Side-chain replacements in a minibinder against a DUF6916 protein

The target is a DUF6916 domain-containing protein from Nocardioides.

Target sequence: MTMTPIRRHMEPTYSGLRPLLGSEVTVSASVLDGGGVVPLTLEYLSDPVSWGGAMTYSLRLTGPVDARLSPGRYEVVHAACSFVLSLFPVADEVLHVHYESYLSEPV

Starting minibinder sequence: PSLEEQFREVVELMKSMSEKELGENADELEKRLDELKEISDRERPFLSKRFIRDFEIGYYQFKILKESGMDKKEFIDFMFFLSLL

The predicted pose of the binder on its target:
Amino acid sequence: MTMTPIRRHMEPTYSGLRPLLGSEVTVSASVLDGGGVVPLTLEYLSDPVSWGGAMTYSLRLTGPVDARLSPGRYEVVHAACSFVLSLFPVADEVLHVHYESYLSEPV
Amino acid sequence: PSLEEQFREVVELMKSMSEKELGENADELEKRLDELKEISDRERPFLSKRFIRDFEIGYYQFKILKESGMDKKEFIDFMFFLSLL
């Protein structure tokens, strides 16, 4: 019998997100869509920049074109942790939708 | 003025605001952005993909910020996005 690891809620930080790059995560679709689990891949983080007294960066994700997410705030679930991102579709390709999240944290 | 110029004017106005000022003017800014959204949707075939992308991110991120009650982190995330424009 395999025990599921305890999943910790975390604040999205650059150092916390960086080791997760390349992994698959999931979000729950809107209630109006009947609810579903949408797989996303964490693709890359931008180089961080100091702005407005914070460290700022963007995160790029991809997901399936046939389960396109609306712009919004989503709980993102990884095997080890969960966190909240605001996701914005930025490009559609043949099979994938690209999303960005614009993030900040205290320095 | 063009739609892009109108959006830029709103962006520069918002970039000049504190969190408090943005919150105090949020309903008026939302009405203005909703007007621009209607025009953007109507004129979509004549607009660049880059403008549509930037406008829609800004539009929906503003809505998220307003719905959060001007949460401080959401405000900084929004202002960061505006700085990229």

All structures here are computed models, and the binding outcomes are predictions drawn from them rather than measurements.

Problem: Relative to the starting design, would the binder replacement K20E be expected to raise or lower binding to the target?

Solution: Neither; it would likely leave binding about the same. Position 20 lies in the binder's second helix, and neither lysine nor glutamate keeps a lasting contact with the target from there. That probably explains why reversing the charge matters so little. The starting design remains the running best.

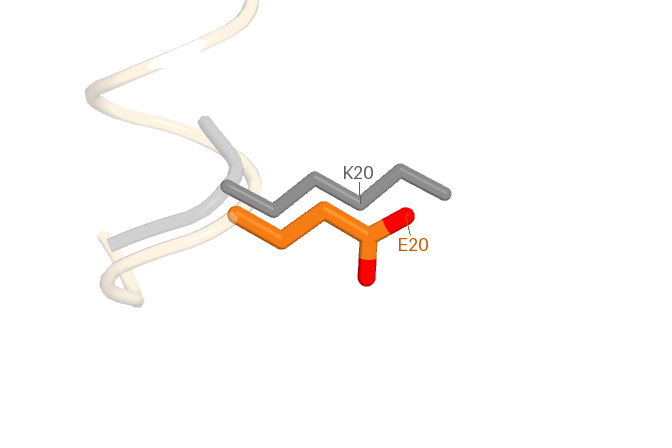
Binder replacement K20E, with the old side chain gray and the new one orange; target residues, blue in close-ups, are too distant to be drawn here. Here and below, any dashes link polar atoms that lie close in one sampled model; the description keeps to bonds found in a majority of the models.

Problem: Choose one label for E74Y: beneficial, detrimental, or neutral.

Solution: Beneficial, by prediction. The binder's E74, in helix 4, forms a salt bridge with target R73. Tyrosine gives up the charge pairing, but it both hydrogen-bonds to that arginine and lies against it. An aromatic ring suits arginine's flat, charged end, and the added packing plausibly outweighs the lost salt bridge. This mutant becomes the running best.

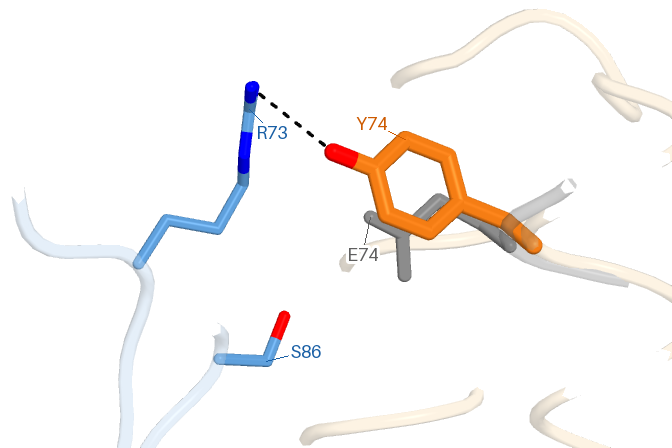
Binder replacement E74Y, shown with target R73 and S86.

Problem: Is predicted binding gained or reduced with I76L?

Solution: Gained. In helix 4, the binder's I76 rests against target A54 and S104, whereas leucine only grazes these residues and target W51 and G52. Meanwhile, binder K73 comes to pack against target S104, and binder F80 against target W51. Since leucine itself touches so lightly, the benefit may come from letting its neighbours settle, or from its greater preference for a helix. I76L joins E74Y in the running best.

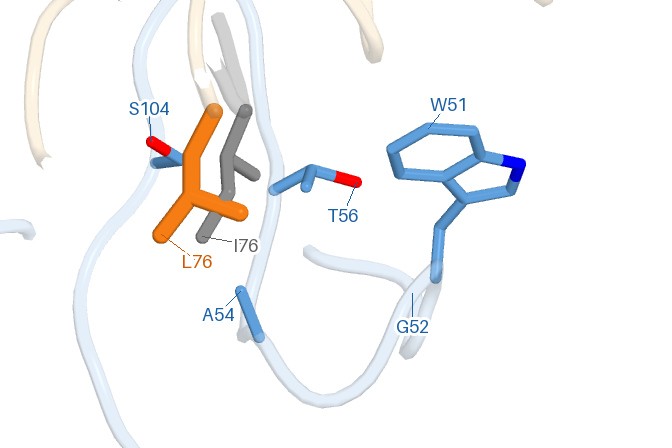
Binder replacement I76L, shown with target W51, G52, A54, T56 and S104.

Problem: What's the verdict on F80W?

Solution: Unfavourable, with far weaker predicted binding. The binder's F80, in helix 4, nestles among target W51, T56, Y57 and Y102. Tryptophan keeps W51 and T56 and reaches target V49, but loses Y57 and Y102. The larger ring system apparently cannot sit where the phenyl ring does, so being aromatic is not enough. The running best keeps F80.

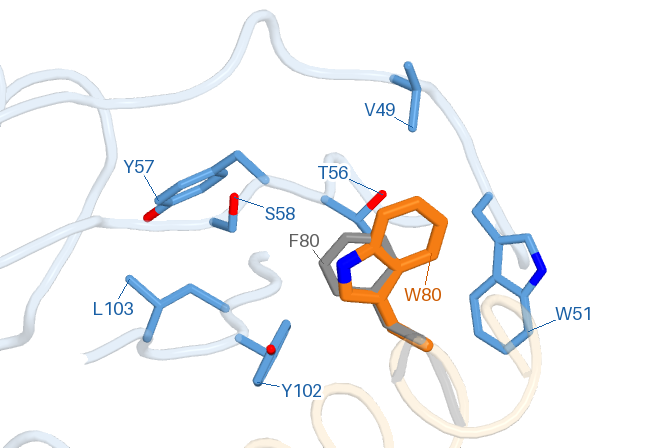
Binder replacement F80W among target residues including V49, W51, T56, Y57 and Y102.

Problem: Is binding to the target expected to be diminished in the R53H mutant?

Solution: Yes, the prediction is that it is greatly diminished. The binder's R53, in helix 3, lies against target V90. With histidine, the complex cannot be modelled reliably, so there are no new contacts to interpret. Arginine's long chain may give the valine a packing surface that the shorter histidine cannot, though this is conjecture. R53 stays.

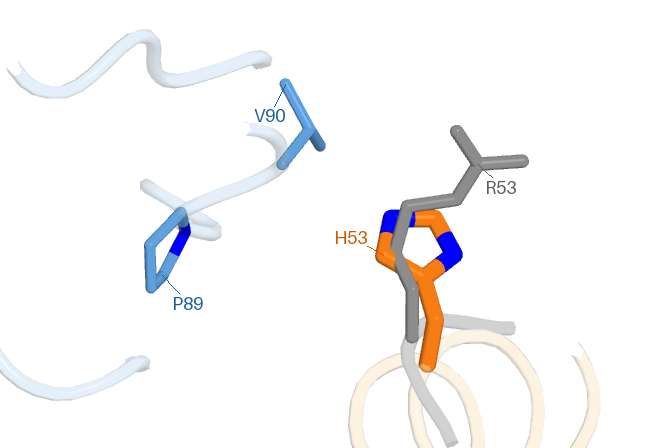
Binder replacement R53H, shown with target P89 and V90.

Problem: Relative to the running best, would M79E be expected to raise or lower binding?

Solution: Lower it, most likely. The binder's M79, in helix 4, leans on target W51. Glutamate still touches that tryptophan, while binder F80 loses its contact with it. A flexible, nonpolar methionine is a natural partner for an indole ring, and a carboxylate is probably a poorer one because it prefers to be surrounded by water. The replacement is dropped.

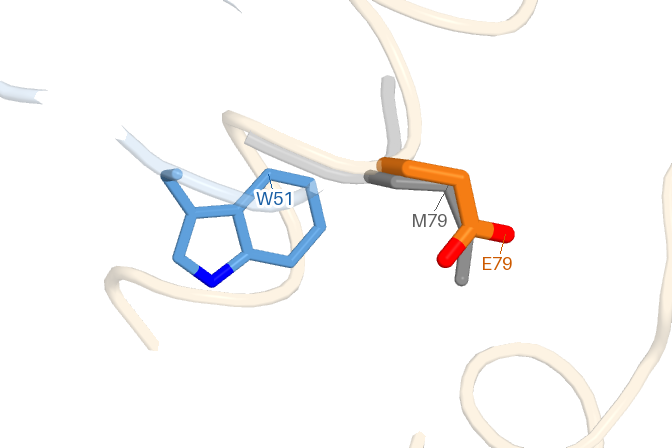
Binder replacement M79E beside target W51.

Problem: Which label fits F80I: beneficial, detrimental, or neutral?

Solution: Detrimental, with a large predicted loss. The replacement removes the helix 4 ring that meets target W51, T56, Y57 and Y102, and no trustworthy bound arrangement emerges for the mutant. Isoleucine is hydrophobic too, but it is shorter and branches near the backbone, so it probably cannot span this patch. Together with F80W, this suggests that shape is decisive here. F80 is retained.

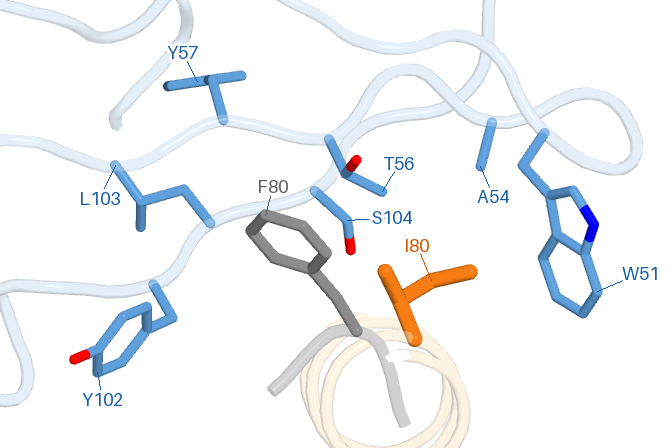
Binder replacement F80I among target residues including W51, T56, Y57 and Y102.

Problem: Is modelled binding gained or reduced with Y60L?

Solution: Reduced, and by a wide margin. The binder's Y60, in helix 3, sits against target P71. Leucine keeps that contact and also touches target F88, but binder I64 comes away from target G72 and F88, and binder F80 from target W51. Aromatic faces pair well with proline rings, so tyrosine may both grip P71 better and hold the helix where I64 can pack. The running best keeps Y60.

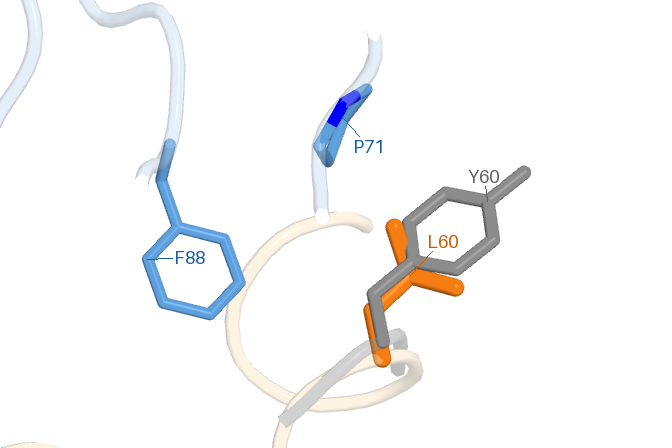
Binder replacement Y60L, shown with target P71 and F88.

Problem: What's the verdict on S83Q?

Solution: Neutral. Predicted binding is essentially unchanged. Serine and glutamine both touch target W51 from binder helix 4, so this position seems to have room for a longer polar side chain. Binder F80 loses its contact with W51 here too, which cautions against blaming that loss alone for the results with M79E or Y60L. The running best keeps S83.

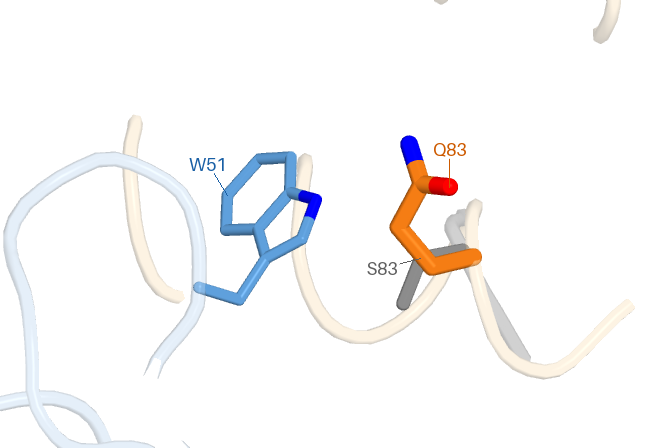
Binder replacement S83Q beside target W51.

Problem: Is predicted binding to the target diminished in the F80M mutant?

Solution: Yes, sharply. Phenylalanine links binder helix 4 to target W51, T56, Y57 and Y102, while the methionine mutant's placement is too uncertain for its contacts to be read. Methionine offers nonpolar length without a rigid, flat face. With larger, branched and flexible substitutes all faring badly, this patch appears to select the particular size and shape of a phenyl ring. F80 stays.

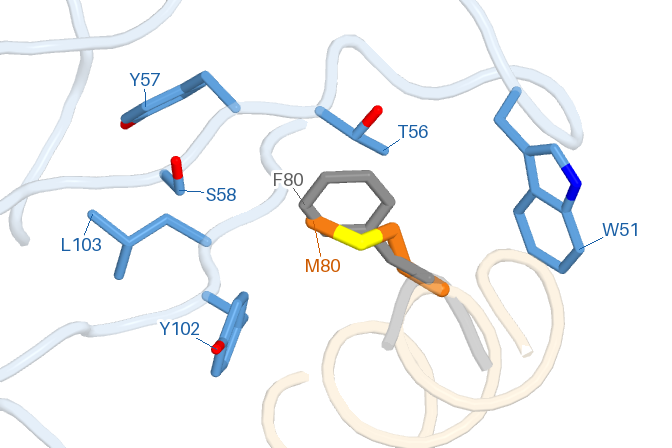
Binder replacement F80M among target residues including W51, T56, Y57 and Y102.

Problem: Compared with the running best, would F81M be expected to raise or lower binding?

Solution: Lower it, most likely. The binder's F81, in helix 4, packs against target Y102, and methionine does the same, so the contacts alone do not explain the drop. One reasonable inference is that two aromatic rings fit together better here than a ring and a flexible chain. The replacement is not carried forward.

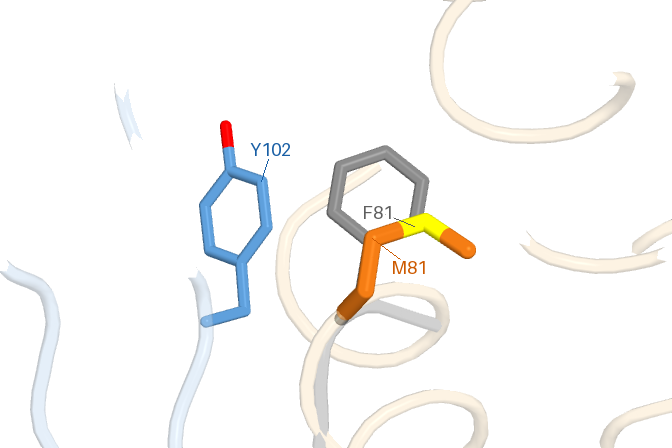
Binder replacement F81M beside target Y102.

Problem: Choose one label for D77G: beneficial, detrimental, or neutral.

Solution: Detrimental, and strongly so in the prediction. The binder's D77, in helix 4, lies against target Y102 and L103 and hydrogen-bonds to both the backbone and the side chain of target S104. Glycine merely brushes Y102 and S104.

Its neighbours rearrange. Binder K73 trades its existing contacts with target S104 for a hydrogen bond from its own backbone, and gains a salt bridge with target E11. Binder L76 settles against S104, while binder F80 leaves target W51. The new contacts evidently cannot make up for aspartate's hydrogen bonds, and glycine may also loosen the helix. D77 is kept.

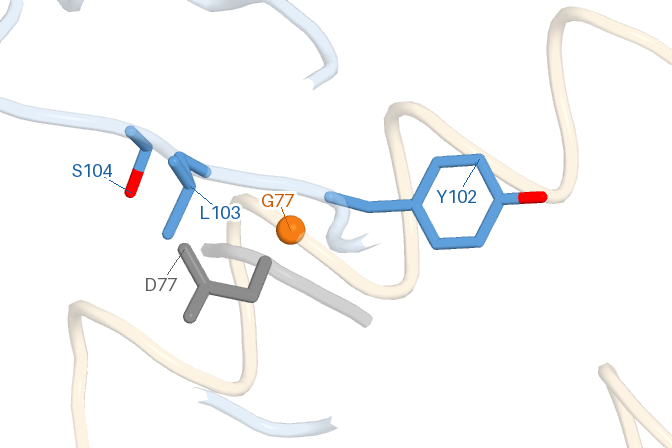
Binder replacement D77G, shown with target Y102, L103 and S104.

Problem: Is computed binding gained or reduced with I57M?

Solution: Greatly reduced. The binder's I57, in helix 3, rests on target F88 and Y102. Methionine keeps both and extends to target V90, but binder I64 loses touch with target R73, and binder F80 with target Y102. The longer side chain may nudge the surrounding interface out of place, costing more than its extra reach earns. The running best keeps I57.

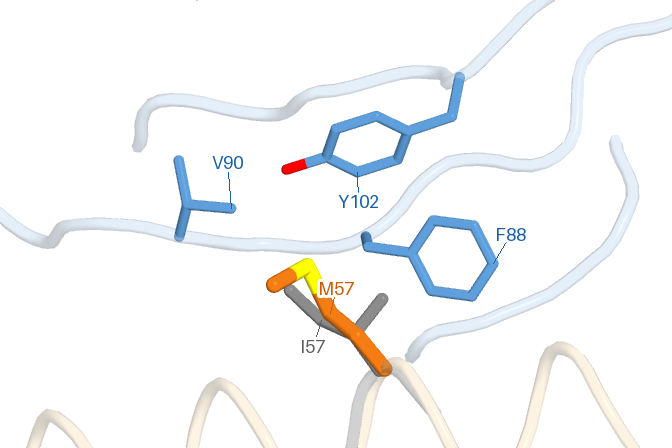
Binder replacement I57M, shown with target F88, V90 and Y102.

Problem: What's the verdict on Q61F?

Solution: Favourable: predicted binding improves. The binder's Q61, in helix 3, touches target F88, while phenylalanine engages both F88 and target Y102. Exchanging a polar amide for a ring that bridges these aromatic residues probably fills the hydrophobic surface better. The gain comes even though binder K73 stops packing against target S104. The running best now carries Q61F, E74Y and I76L.

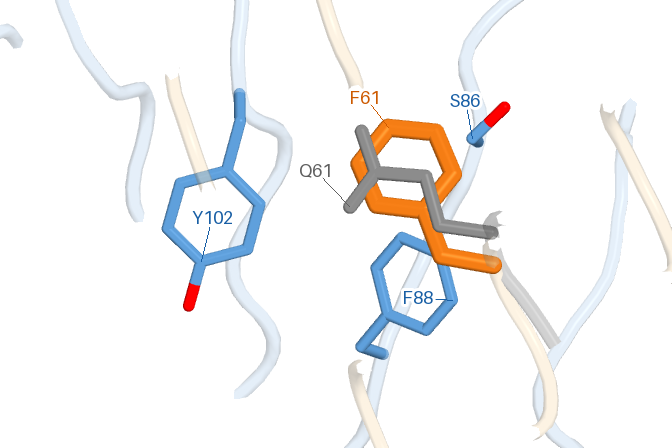
Binder replacement Q61F, shown with target S86, F88 and Y102.

Problem: Is binding to the target predicted to be diminished in the K73G mutant?

Solution: Yes, diminished. The binder's K73, in helix 4, hydrogen-bonds to the backbone of target S104, whereas glycine makes only glancing contact with that residue. Losing the bond is a likely cause, and glycine's flexibility may add to the cost by making the helix less stable. K73 remains in the running best.

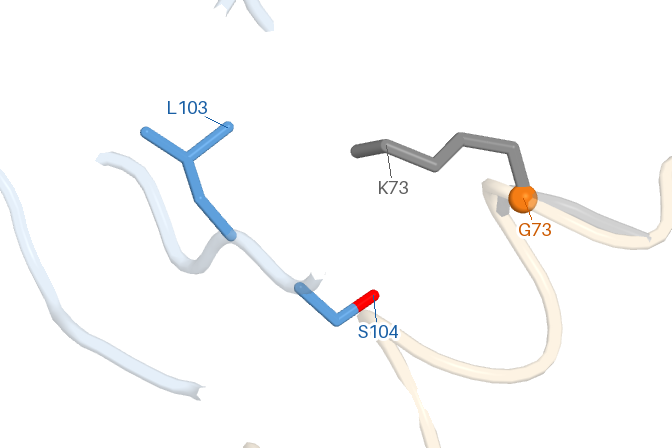
Binder replacement K73G, shown with target L103 and S104.

Problem: Relative to the running best, would F61V be expected to raise or lower binding?

Solution: Lower it, most likely by a lot. Valine keeps this helix 3 position in touch with target F88 but no longer reaches target Y102. Binder I64 also loses F88, and binder F80 loses target W51. Valine appears too short to bridge the target's aromatic residues, and its branching near the backbone is a poor match for a helix. F61 stays.

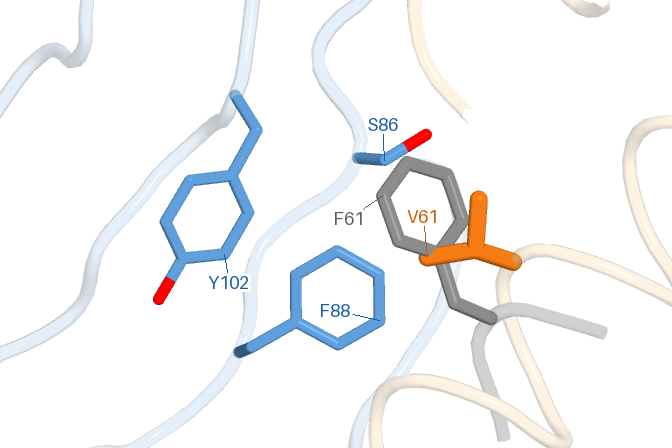
Binder replacement F61V, shown with target S86, F88 and Y102.

Problem: Which label fits F61M: beneficial, detrimental, or neutral?

Solution: Detrimental, though the predicted loss is smaller than with valine. Like phenylalanine, methionine reaches target F88 and Y102 from helix 3, and binder K73 regains its packing against target S104. No contact partner is lost, so the difference may lie in the quality of the fit. Reach seems to help, and a rigid aromatic face to help further. The running best keeps F61.

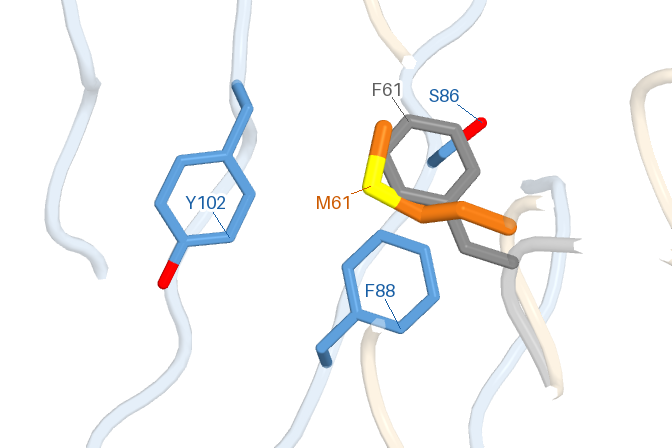
Binder replacement F61M, shown with target S86, F88 and Y102.

Problem: Is predicted binding gained or reduced with I57E?

Solution: Reduced, severely. In the running best, which now has F61 a turn away in helix 3, binder I57 packs against target F88 alone. Glutamate keeps that contact and adds a hydrogen bond to target Y102. That bond probably cannot repay the cost of taking a charged group out of water and placing it among nonpolar side chains. I57 is retained.

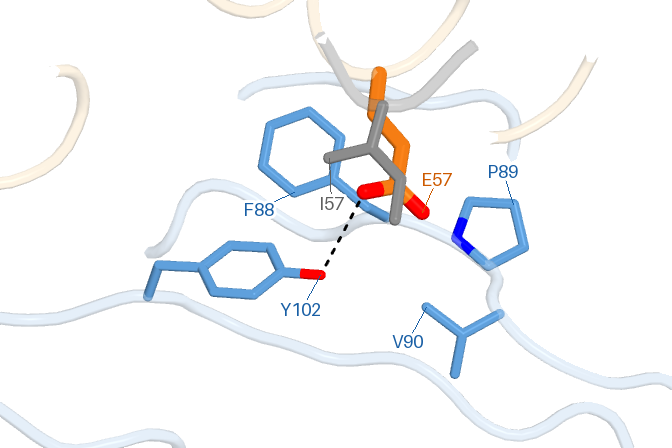
Binder replacement I57E, shown with target F88, P89, V90 and Y102.

Problem: What's the verdict on I57L?

Solution: Unfavourable, with much weaker binding expected. Leucine matches isoleucine in size and nonpolar character, keeps the contact from helix 3 to target F88, and adds one to target Y102. These contacts do not account for the loss. Since methionine and glutamate also fare badly, the site may depend on isoleucine's exact branching. The replacement is dropped.

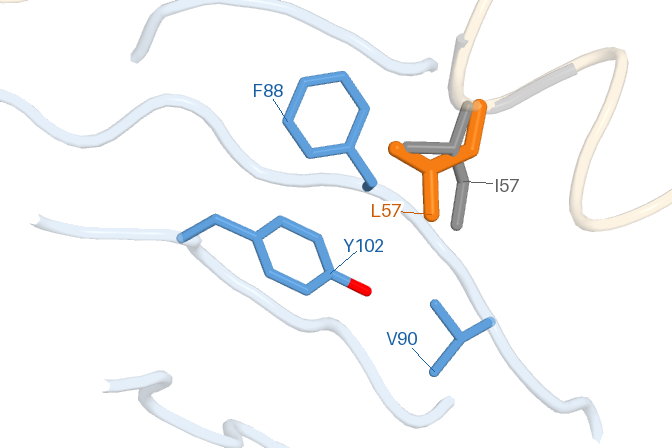
Binder replacement I57L, shown with target F88, V90 and Y102.

The best design overall carries Q61F, E74Y and I76L. It is predicted to bind far better than the starting design, and its interface is modelled with confidence.

Final sequence: PSLEEQFREVVELMKSMSEKELGENADELEKRLDELKEISDRERPFLSKRFIRDFEIGYYFFKILKESGMDKKYFLDFMFFLSLL

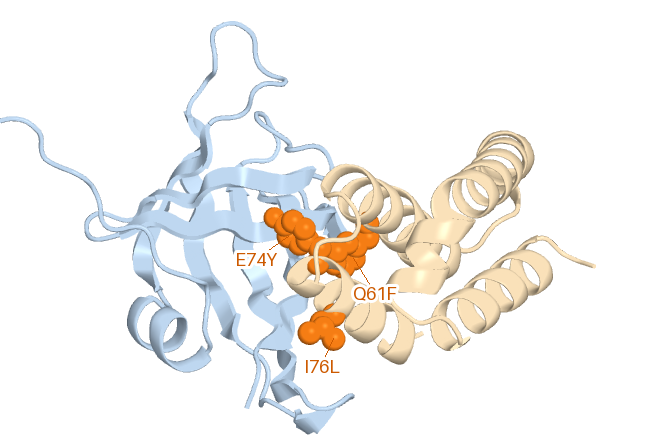
The whole final complex, with the target pale blue, the binder pale orange, and the side chains changed by Q61F, E74Y and I76L as orange spheres.

The predictions favour a binder whose helices 3 and 4 fit closely around the target's aromatic residues W51, F88 and Y102. On binder helix 3, they favour isoleucine at 57 against target F88, phenylalanine at 61 across target F88 and Y102, tyrosine at 60 against target P71, and arginine at 53 along target V90. On helix 4, they favour phenylalanine at 80 among target W51, T56, Y57 and Y102, another phenylalanine at 81 against Y102, and nonpolar methionine at 79 against W51. Binder I64 and L84 add hydrophobic contacts, though no replacement tests them.

Around this core, the predictions favour binder D77 and K73 for their hydrogen bonds to target S104, tyrosine at binder position 74 against target R73, and leucine over isoleucine at binder position 76. Binder positions 20 and 83 tolerate the polar replacements tried. What the predictions warn against in the binder is glutamate at 57 or 79, glycine at 73 or 77, histidine at 53, and giving up the ring at 60, 61, 80 or 81. Even conservative replacements such as I57L and F80W carry large predicted costs, so at those positions this target appears to want a specific shape as well as a hydrophobic side chain.